The target was a DUF2958 domain-containing protein from Spirochaetota.

Target sequence: MILLPLEIEEQIPLLYSTENYKPENVSVIIKYFYPCGSATWYVTEYSPADKLFFGFAELLRGEGELGYFSLAELSNFKDKYGIGIERDVNFSGCLLQVILNGKRP

Starting nanobody, numbered sequentially along the chain: EVQLVESGGGLVQAGGFLRLSCELRGSTLSLYGMAWFRQAPGKEREFVAGMILIIEYAEFVKGRFTISRDNAKSTVYLQMSSLKPEDTAIYFCARVRAGSLSVEPSGFKYWGRGTQVTVSS

Predicted complex (target, then binder):
């Protein structure tokens, strides 16, 4: 599947552009997930030049934190069964505060 | 403050065994996102084994090493067998940056001081 369609890429704020905003004023645009586990990535910013995301990543439930991760890392990952990271096409967005408060839409 | 403390290195003969330990101290973080790297003199740090999203091994491991963890001891292990002189290096424990799935050193935020492994012929 395509992890970053062009129309979605154009909607994501540039990297660092929301760093001075409170979480209740920061939108989460994309949700990525690993289908064979609980790992999720919630994206708030993107740099087309560096192909680098910023957002909230949770590789293990309860261990989520804000950080940077690249489009290449997500796109290139495959487990031993050939299963990779997917984009949640049913994700309709949320505020970052919702994620930081513990909800996982 | 996160601290990674490696131990278990030493001198062993070719064909021998060692178990390296990496204790995660001063943190409430789980042992996910942990990896072992090594660095031989004059070479770059290279990935050996990781427990990031899934367990992964570098190609040169070829089934000789096993990564594992003991959550009760906050410790990650590297069980090394069939050791070769080319395995001689300083071995480092590392913890990923939030969200990174990279096996390159740049994907890791926290590093231990390393433990020396020397394999004699």
């Amino acid at each position: 599947m395509i992890l970053l369609p062009l129309e979605i890429e154009e909607q994501i704020p540039l990297l660092y552009s929301t760093e001075n905003y409170k979480p209740e004023n920061v939108s989460v645009i994309i949700k990525y997930f690993y289908p064979c586990g609980s790992a999720t990535w919630y994206v708030t910013e993107y740099s087309p030049a560096d192909k680098l995301f910023f957002g909230f990543a949770e590789l293990l439930r309860g261990e989520g934190e804000l950080g940077y991760f690249s489009l290449a890392e997500l796109s290139n990952f495959k487990d031993k069964y050939g299963i990779g990271i997917e984009r949640d096409v049913n994700f309709s967005g949320c505020l970052l505060q919702v994620i930081l408060n513990g909800k996982r839409p | 403050e996160v601290q990674l403390v490696e131990s278990g290195g030493g001198l062993v003969q070719a064909g021998g065994f060692l178990r390296l330990s990496c204790e995660l101290r001063g943190s409430t973080l789980s042992l996910y996102g942990m990896a072992w790297f090594r660095q031989a003199p004059g070479k770059e740090r290279e990935f050996v084994a990781g427990m990031i999203l899934i367990i992964e091994y570098a190609e040169f491991v070829k089934g000789r090493f096993t990564i594992s963890r003991d959550n009760a001891k906050s410790t990650v292990y590297l069980q090394m067998s069939s050791l070769k002189p080319e395995d001689t290096a300083i071995y480092f424990c590392a913890r990923v940056r939030a969200g990174s799935l990279s096996v390159e050193p740049s994907g890791f935020k926290y590093w231990g001081r390393g433990t020396q492994v020397t394999v004699s012929s």

All structures and changes in binding described here were predicted computationally, not measured.

## Y32I + S102D

The binder's Tyr32, in CDR1, lay against target Leu60, and Ser102, in CDR3, against target Glu73. The variant was predicted to bind about equally well and was not kept. Ile32 touched target Leu59 as well as Leu60, while Asp102 put a negative charge beside Glu73. Extra packing may have offset the repulsion, or neither change mattered much.

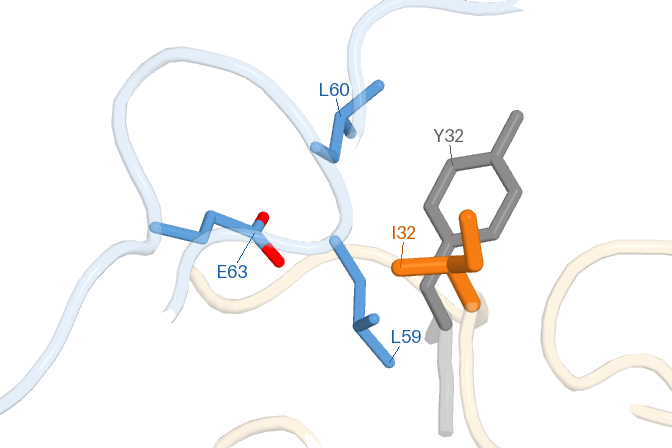
Y32I near target Leu59, Leu60 and Glu63, with the old side chain gray, the new one orange and target residues blue. Here and below, any dashes link polar atoms that lie close in one sampled model; the discussion ignores those that don't recur across predictions.

## I52M + L101N

Ile52, in CDR2, only grazed target Leu59. Leu101, in CDR3, nestled against target Trp41, Phe77 and Ile85, and its backbone hydrogen-bonded to Glu73. The prediction was sharply reduced binding, with no reliable pose. A polar amide among hydrophobic side chains is a plausible cause, though Met52 may have contributed.

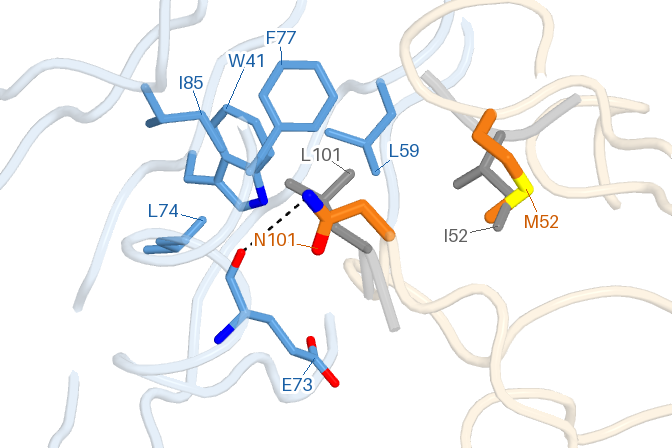
L101N + I52M with target Trp41, Leu59, Phe77 and Ile85.

## L29M

Leu29, in CDR1, brushed target Glu63. According to the prediction, methionine made the binder no better or worse at holding the target, so leucine stayed. Met29 skimmed Glu63 and Glu65, apparently too lightly to matter.

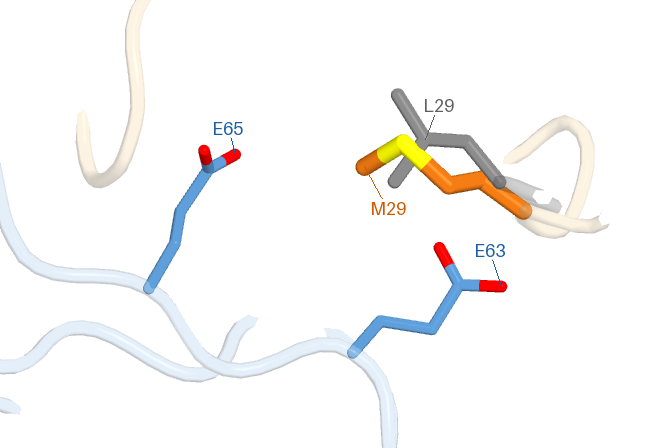
L29M beside target Glu63 and Glu65.

## G99N

Gly99, in CDR3, made a backbone hydrogen bond to target Trp41. The modelled consequence of asparagine was greatly weakened binding, and the complex could not be placed with confidence. Glycine has no side chain and can adopt backbone angles that strain most other residues, so this close approach may depend on its size or its geometry.

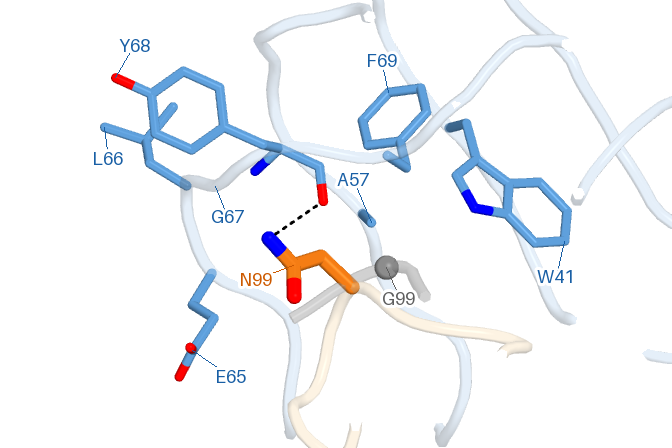
G99N amid target Trp41, Ala57, Gly67 and Tyr68.

## L101P

Proline replaced the binder's Leu101, which contacted target Trp41, Phe77, Ile85 and Glu73. The variant was a stronger predicted hit and became the working design.

Pro101 packed against target Glu73, Leu74, Phe77 and Ile85. It gave up the Trp41 contact and, having no backbone NH, the hydrogen bond to Glu73. In CDR2, Leu53 gained target Trp41 and Leu59, and Ile54 gained Tyr34. The binder also lost Ser30's backbone bond to target Glu63 and Ser102's contact with Glu73. The compact ring probably stiffened CDR3 and left room for CDR2 to settle into the hydrophobic patch.

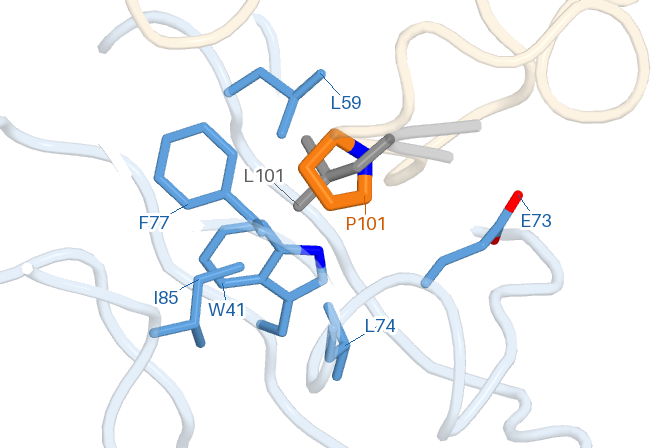
L101P with target Trp41, Glu73, Leu74, Phe77 and Ile85.

## Y32F + I54R

The binder's Tyr32 rested on target Leu60, and Ile54 on target Tyr34, Phe77 and Asp79. This variant was likely far looser than the working design, as the model found no dependable pose. Arginine might have paired with Asp79, but its long, charged chain may suit the aromatic rings poorly. The loss of Tyr32's hydroxyl could also have played a part.

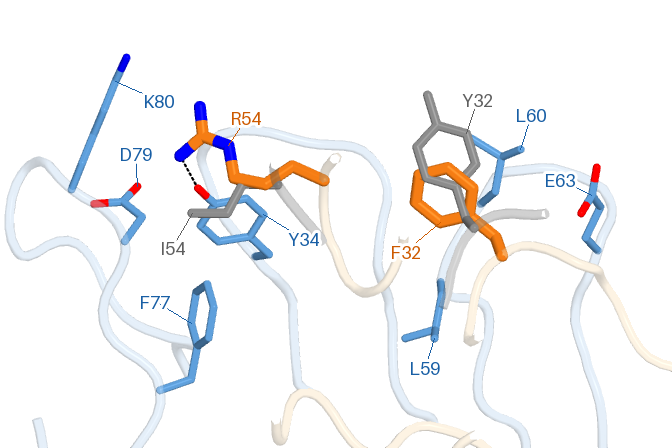
I54R + Y32F with target Tyr34, Leu60, Phe77 and Asp79.

## L53Y

The binder's Leu53 sat among target Tyr34, Trp41, Leu59 and Phe77. The tyrosine variant was predicted to bind much worse and had no convincing pose. A site already lined with large side chains probably could not take a rigid ring with a polar tip.

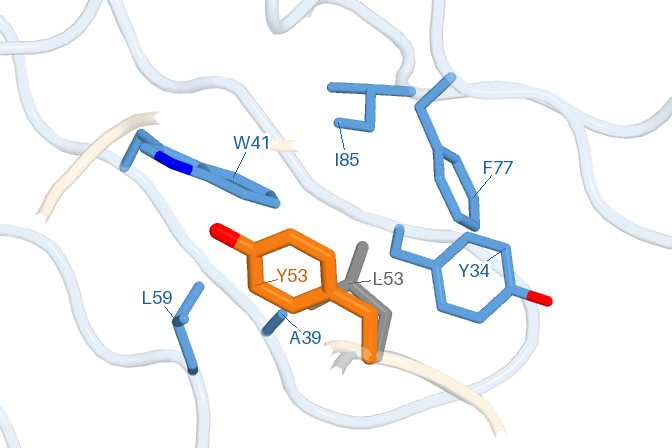
L53Y laid onto the earlier design's pose, among target Tyr34, Trp41, Leu59 and Phe77.

## L31I + A98P

Leu31, in CDR1, had no steady contact with the target, while Ala98, in CDR3, touched target Glu65. The prediction called for enhanced binding, and both changes joined the working design. Ile31 still made no steady contact, and Pro98 still touched Glu65, so the contacts did not explain the gain. Proline may have helped preshape CDR3, but neither change was tried alone.

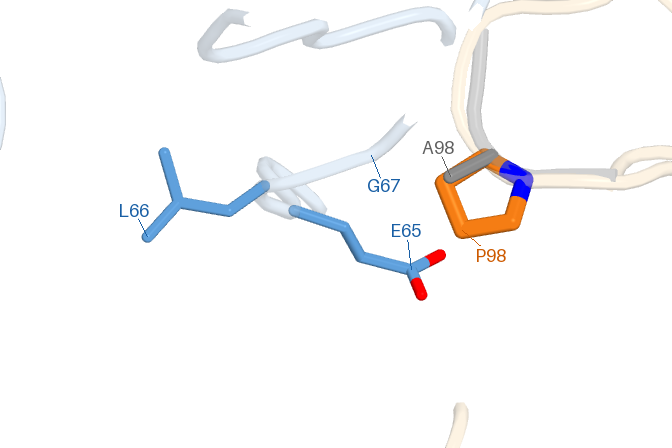
A98P beside target Glu65, Leu66 and Gly67.

## S102A + S106K

In CDR3, Ser102 was again resting on target Glu73, and Ser106 just reached the same residue. According to the prediction, the pair made the binder far worse at holding the target. Ala102 kept its contact, but Lys106 formed no steady one despite a charge opposite to Glu73's. The binder's Arg95 also lost a salt bridge to target Glu65. The loop may have shifted, though which change was responsible remained unclear.

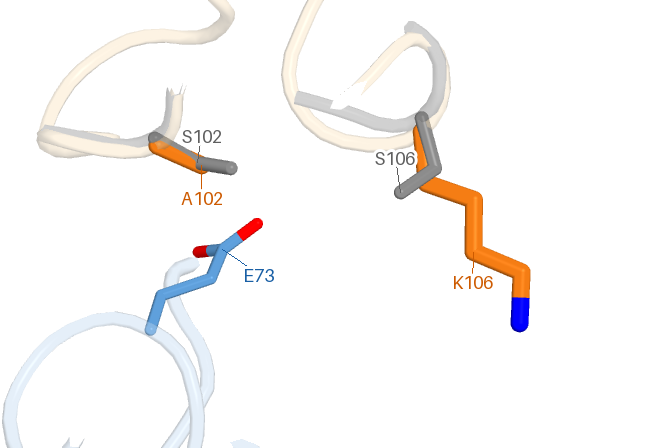
S102A + S106K near target Glu73.

## G99Y + S100K

The binder's Gly99 hydrogen-bonded through its backbone to target Trp41, and Ser100 hydrogen-bonded to target Glu73. The computed result was severely weakened binding, without a credible pose. Both changes put large side chains where the loop ran close to the target. Given the G99N result, tyrosine alone might have been enough to disrupt the fit.

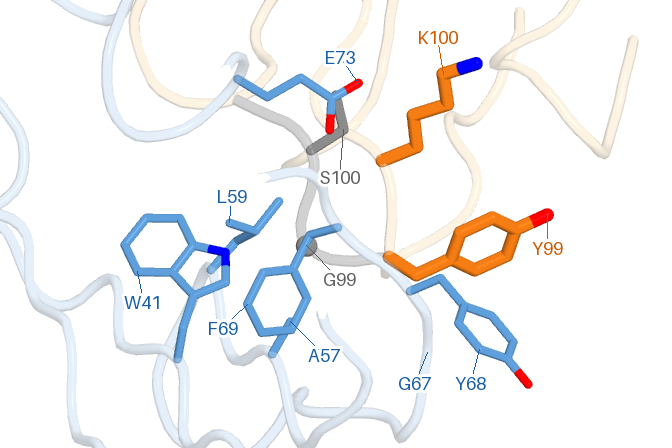
G99Y + S100K with target Trp41, Tyr68, Phe69 and Glu73.

## I54L + P101Y

The binder's Ile54 contacted target Tyr34, Phe77 and Asp79, and Pro101 contacted target Glu73, Leu74, Phe77 and Ile85. The variant was a far weaker predicted hit than the working design, and its placement was uncertain. Tyrosine probably crowded the space that proline filled, although leucine's different branching at 54 could also have mattered.

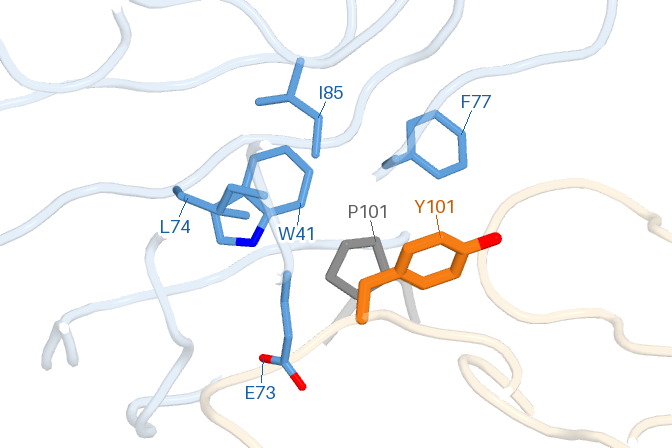
P101Y laid onto the earlier design's pose, with target Trp41, Leu74, Phe77 and Ile85.

## T28N + S30T

In CDR1, Thr28 had no lasting target contact, while Ser30 lay against target Glu63 and hydrogen-bonded to it. The model judged the variant likely tighter, and it became the working design.

Asn28 added a hydrogen bond to Glu63, and Thr30 preserved serine's interactions. The binder's Tyr32 lost a contact with target Leu59, and Arg95 lost its salt bridge to target Glu65. Another hydrogen-bond donor for the Glu63 carboxylate plausibly outweighed these losses, though the two changes were never separated.

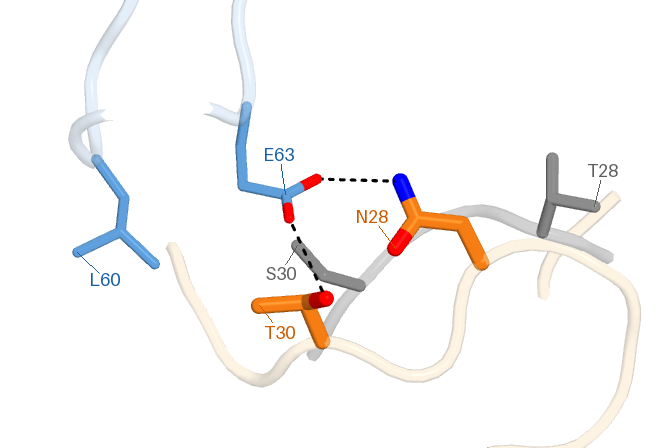
S30T + T28N near target Leu60 and Glu63.

## G99S + S102H

The binder's Gly99 held its backbone bond to target Trp41, and Ser102 leaned on target Glu73. The variant was expected to bind far worse, and no trustworthy pose emerged. Histidine's bulk may have contributed, but the result agreed with the earlier variants at 99, suggesting that even serine was too much there.

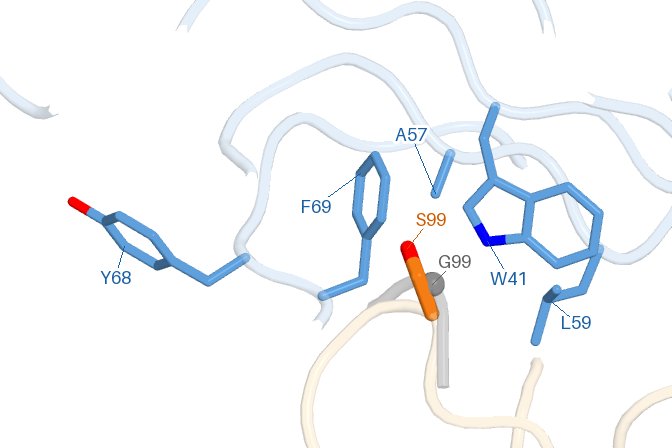
G99S with target Trp41, Ala57, Tyr68 and Phe69.

## P101M

Methionine replaced the binder's Pro101, which sat against target Glu73, Leu74, Phe77 and Ile85. The predicted effect was a large drop in binding.

Met101 kept Leu74, Phe77 and Ile85 but traded Glu73 for Trp41. The binder's Leu53 lost target Trp41 and Leu59, and Ile54 lost Tyr34, the very CDR2 contacts that had arrived with proline. Like the original leucine, a longer side chain seemed to compete with CDR2 for space, so hydrophobicity alone was not enough.

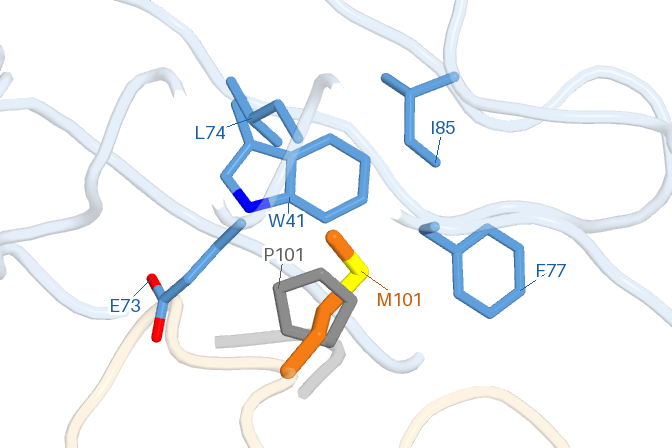
P101M with target Trp41, Leu74, Phe77 and Ile85.

## S100T

The binder's Ser100 hydrogen-bonded to target Glu73. According to the prediction, threonine left the binder much less able to hold the target. Thr100 touched Glu73 without the hydrogen bond, and the binder's Arg97 lost its bond to the backbone of target Tyr68. Tyr32 regained target Leu59, evidently too little to compensate. The added methyl probably turned the hydroxyl away and nudged the loop.

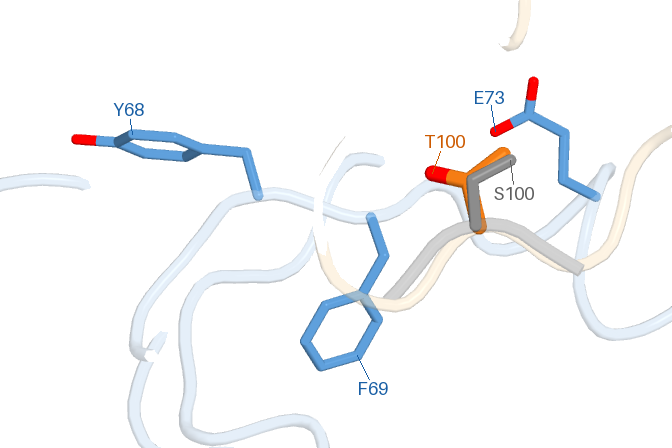
S100T beside target Tyr68, Phe69 and Glu73.

## I54F + R97Y

The binder's Ile54 packed against target Tyr34, Phe77 and Asp79. Arg97, in CDR3, bonded to the backbone of target Tyr68 and formed a salt bridge with Glu73. The modelled consequence was much weaker binding, with no well-defined pose. Tyrosine could not supply the salt bridge, and phenylalanine may have been too bulky at 54. Either could explain the loss.

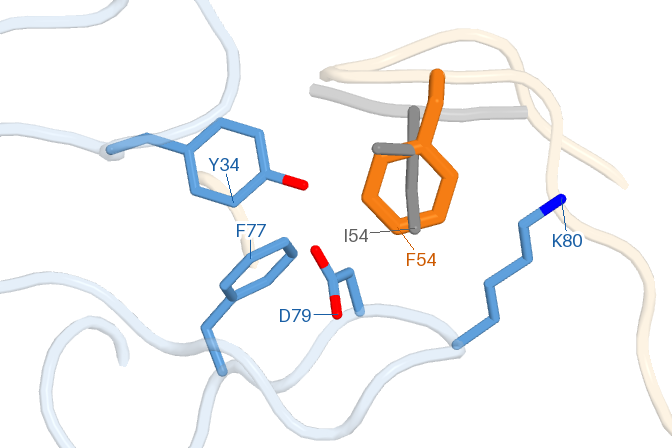
I54F near target Tyr34, Phe77, Asp79 and Lys80.

## Y32D

By this stage, the binder's Tyr32 lay against target Leu60 and Glu63 and hydrogen-bonded to Glu65. The aspartate variant was a far weaker predicted hit. Asp32 retained only Leu60, and the binder's Thr30 lost its hydrogen bond to Glu63. Since isoleucine had been tolerated in an earlier pair, the likelier problem was a negative charge near these glutamates rather than loss of the ring alone.

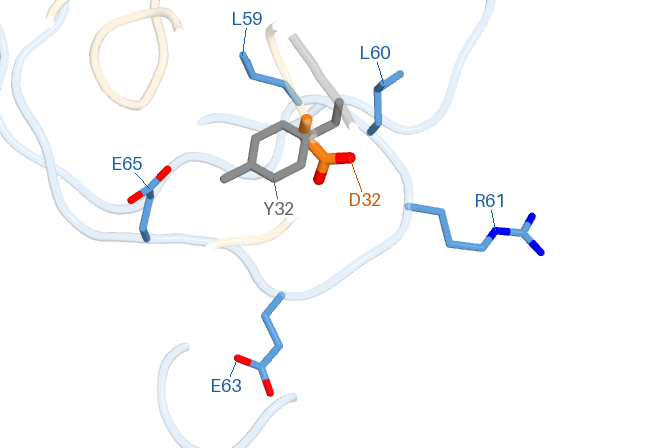
Y32D with target Leu60, Glu63 and Glu65.

## What the predictions favored

The best design carried T28N + S30T + L31I + A98P + L101P. It had a confidently modelled interface and was predicted to bind far better than the start.

Final sequence: EVQLVESGGGLVQAGGFLRLSCELRGSNLTIYGMAWFRQAPGKEREFVAGMILIIEYAEFVKGRFTISRDNAKSTVYLQMSSLKPEDTAIYFCARVRPGSPSVEPSGFKYWGRGTQVTVSS

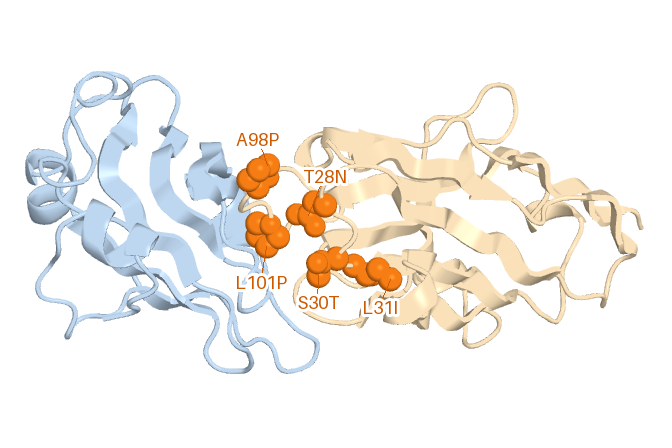
The final complex, with the target pale blue, the binder pale orange and side chains that differ from the start as orange spheres.

The predictions favored compact nonpolar side chains on the target's hydrophobic patch of Tyr34, Trp41, Leu59, Leu74, Phe77 and Ile85. The binder covered it with Leu53, Ile54 and Pro101, and proline appeared to leave room for the other two. Every variant placing an aromatic or polar residue at these positions fared badly, although position 54 was only ever changed alongside another.

In CDR3, they favored a closely fitted stretch with Pro98 against target Glu65 and Gly67, Gly99 at Trp41, and Ser100 and Arg97 bonding to Glu73. Around the target's Glu63 and Glu65, they favored neutral hydrogen-bond donors from CDR1, namely Asn28, Thr30 and Tyr32.

The changes to avoid, on these predictions, were any side chain at binder position 99, even an extra methyl at 100, added bulk at 53 or 101, and negative charge at 32. Charge matching alone was a poor guide, since a variant with aspartate beside target Glu73 was tolerated, while neither variant that added lysine near it improved.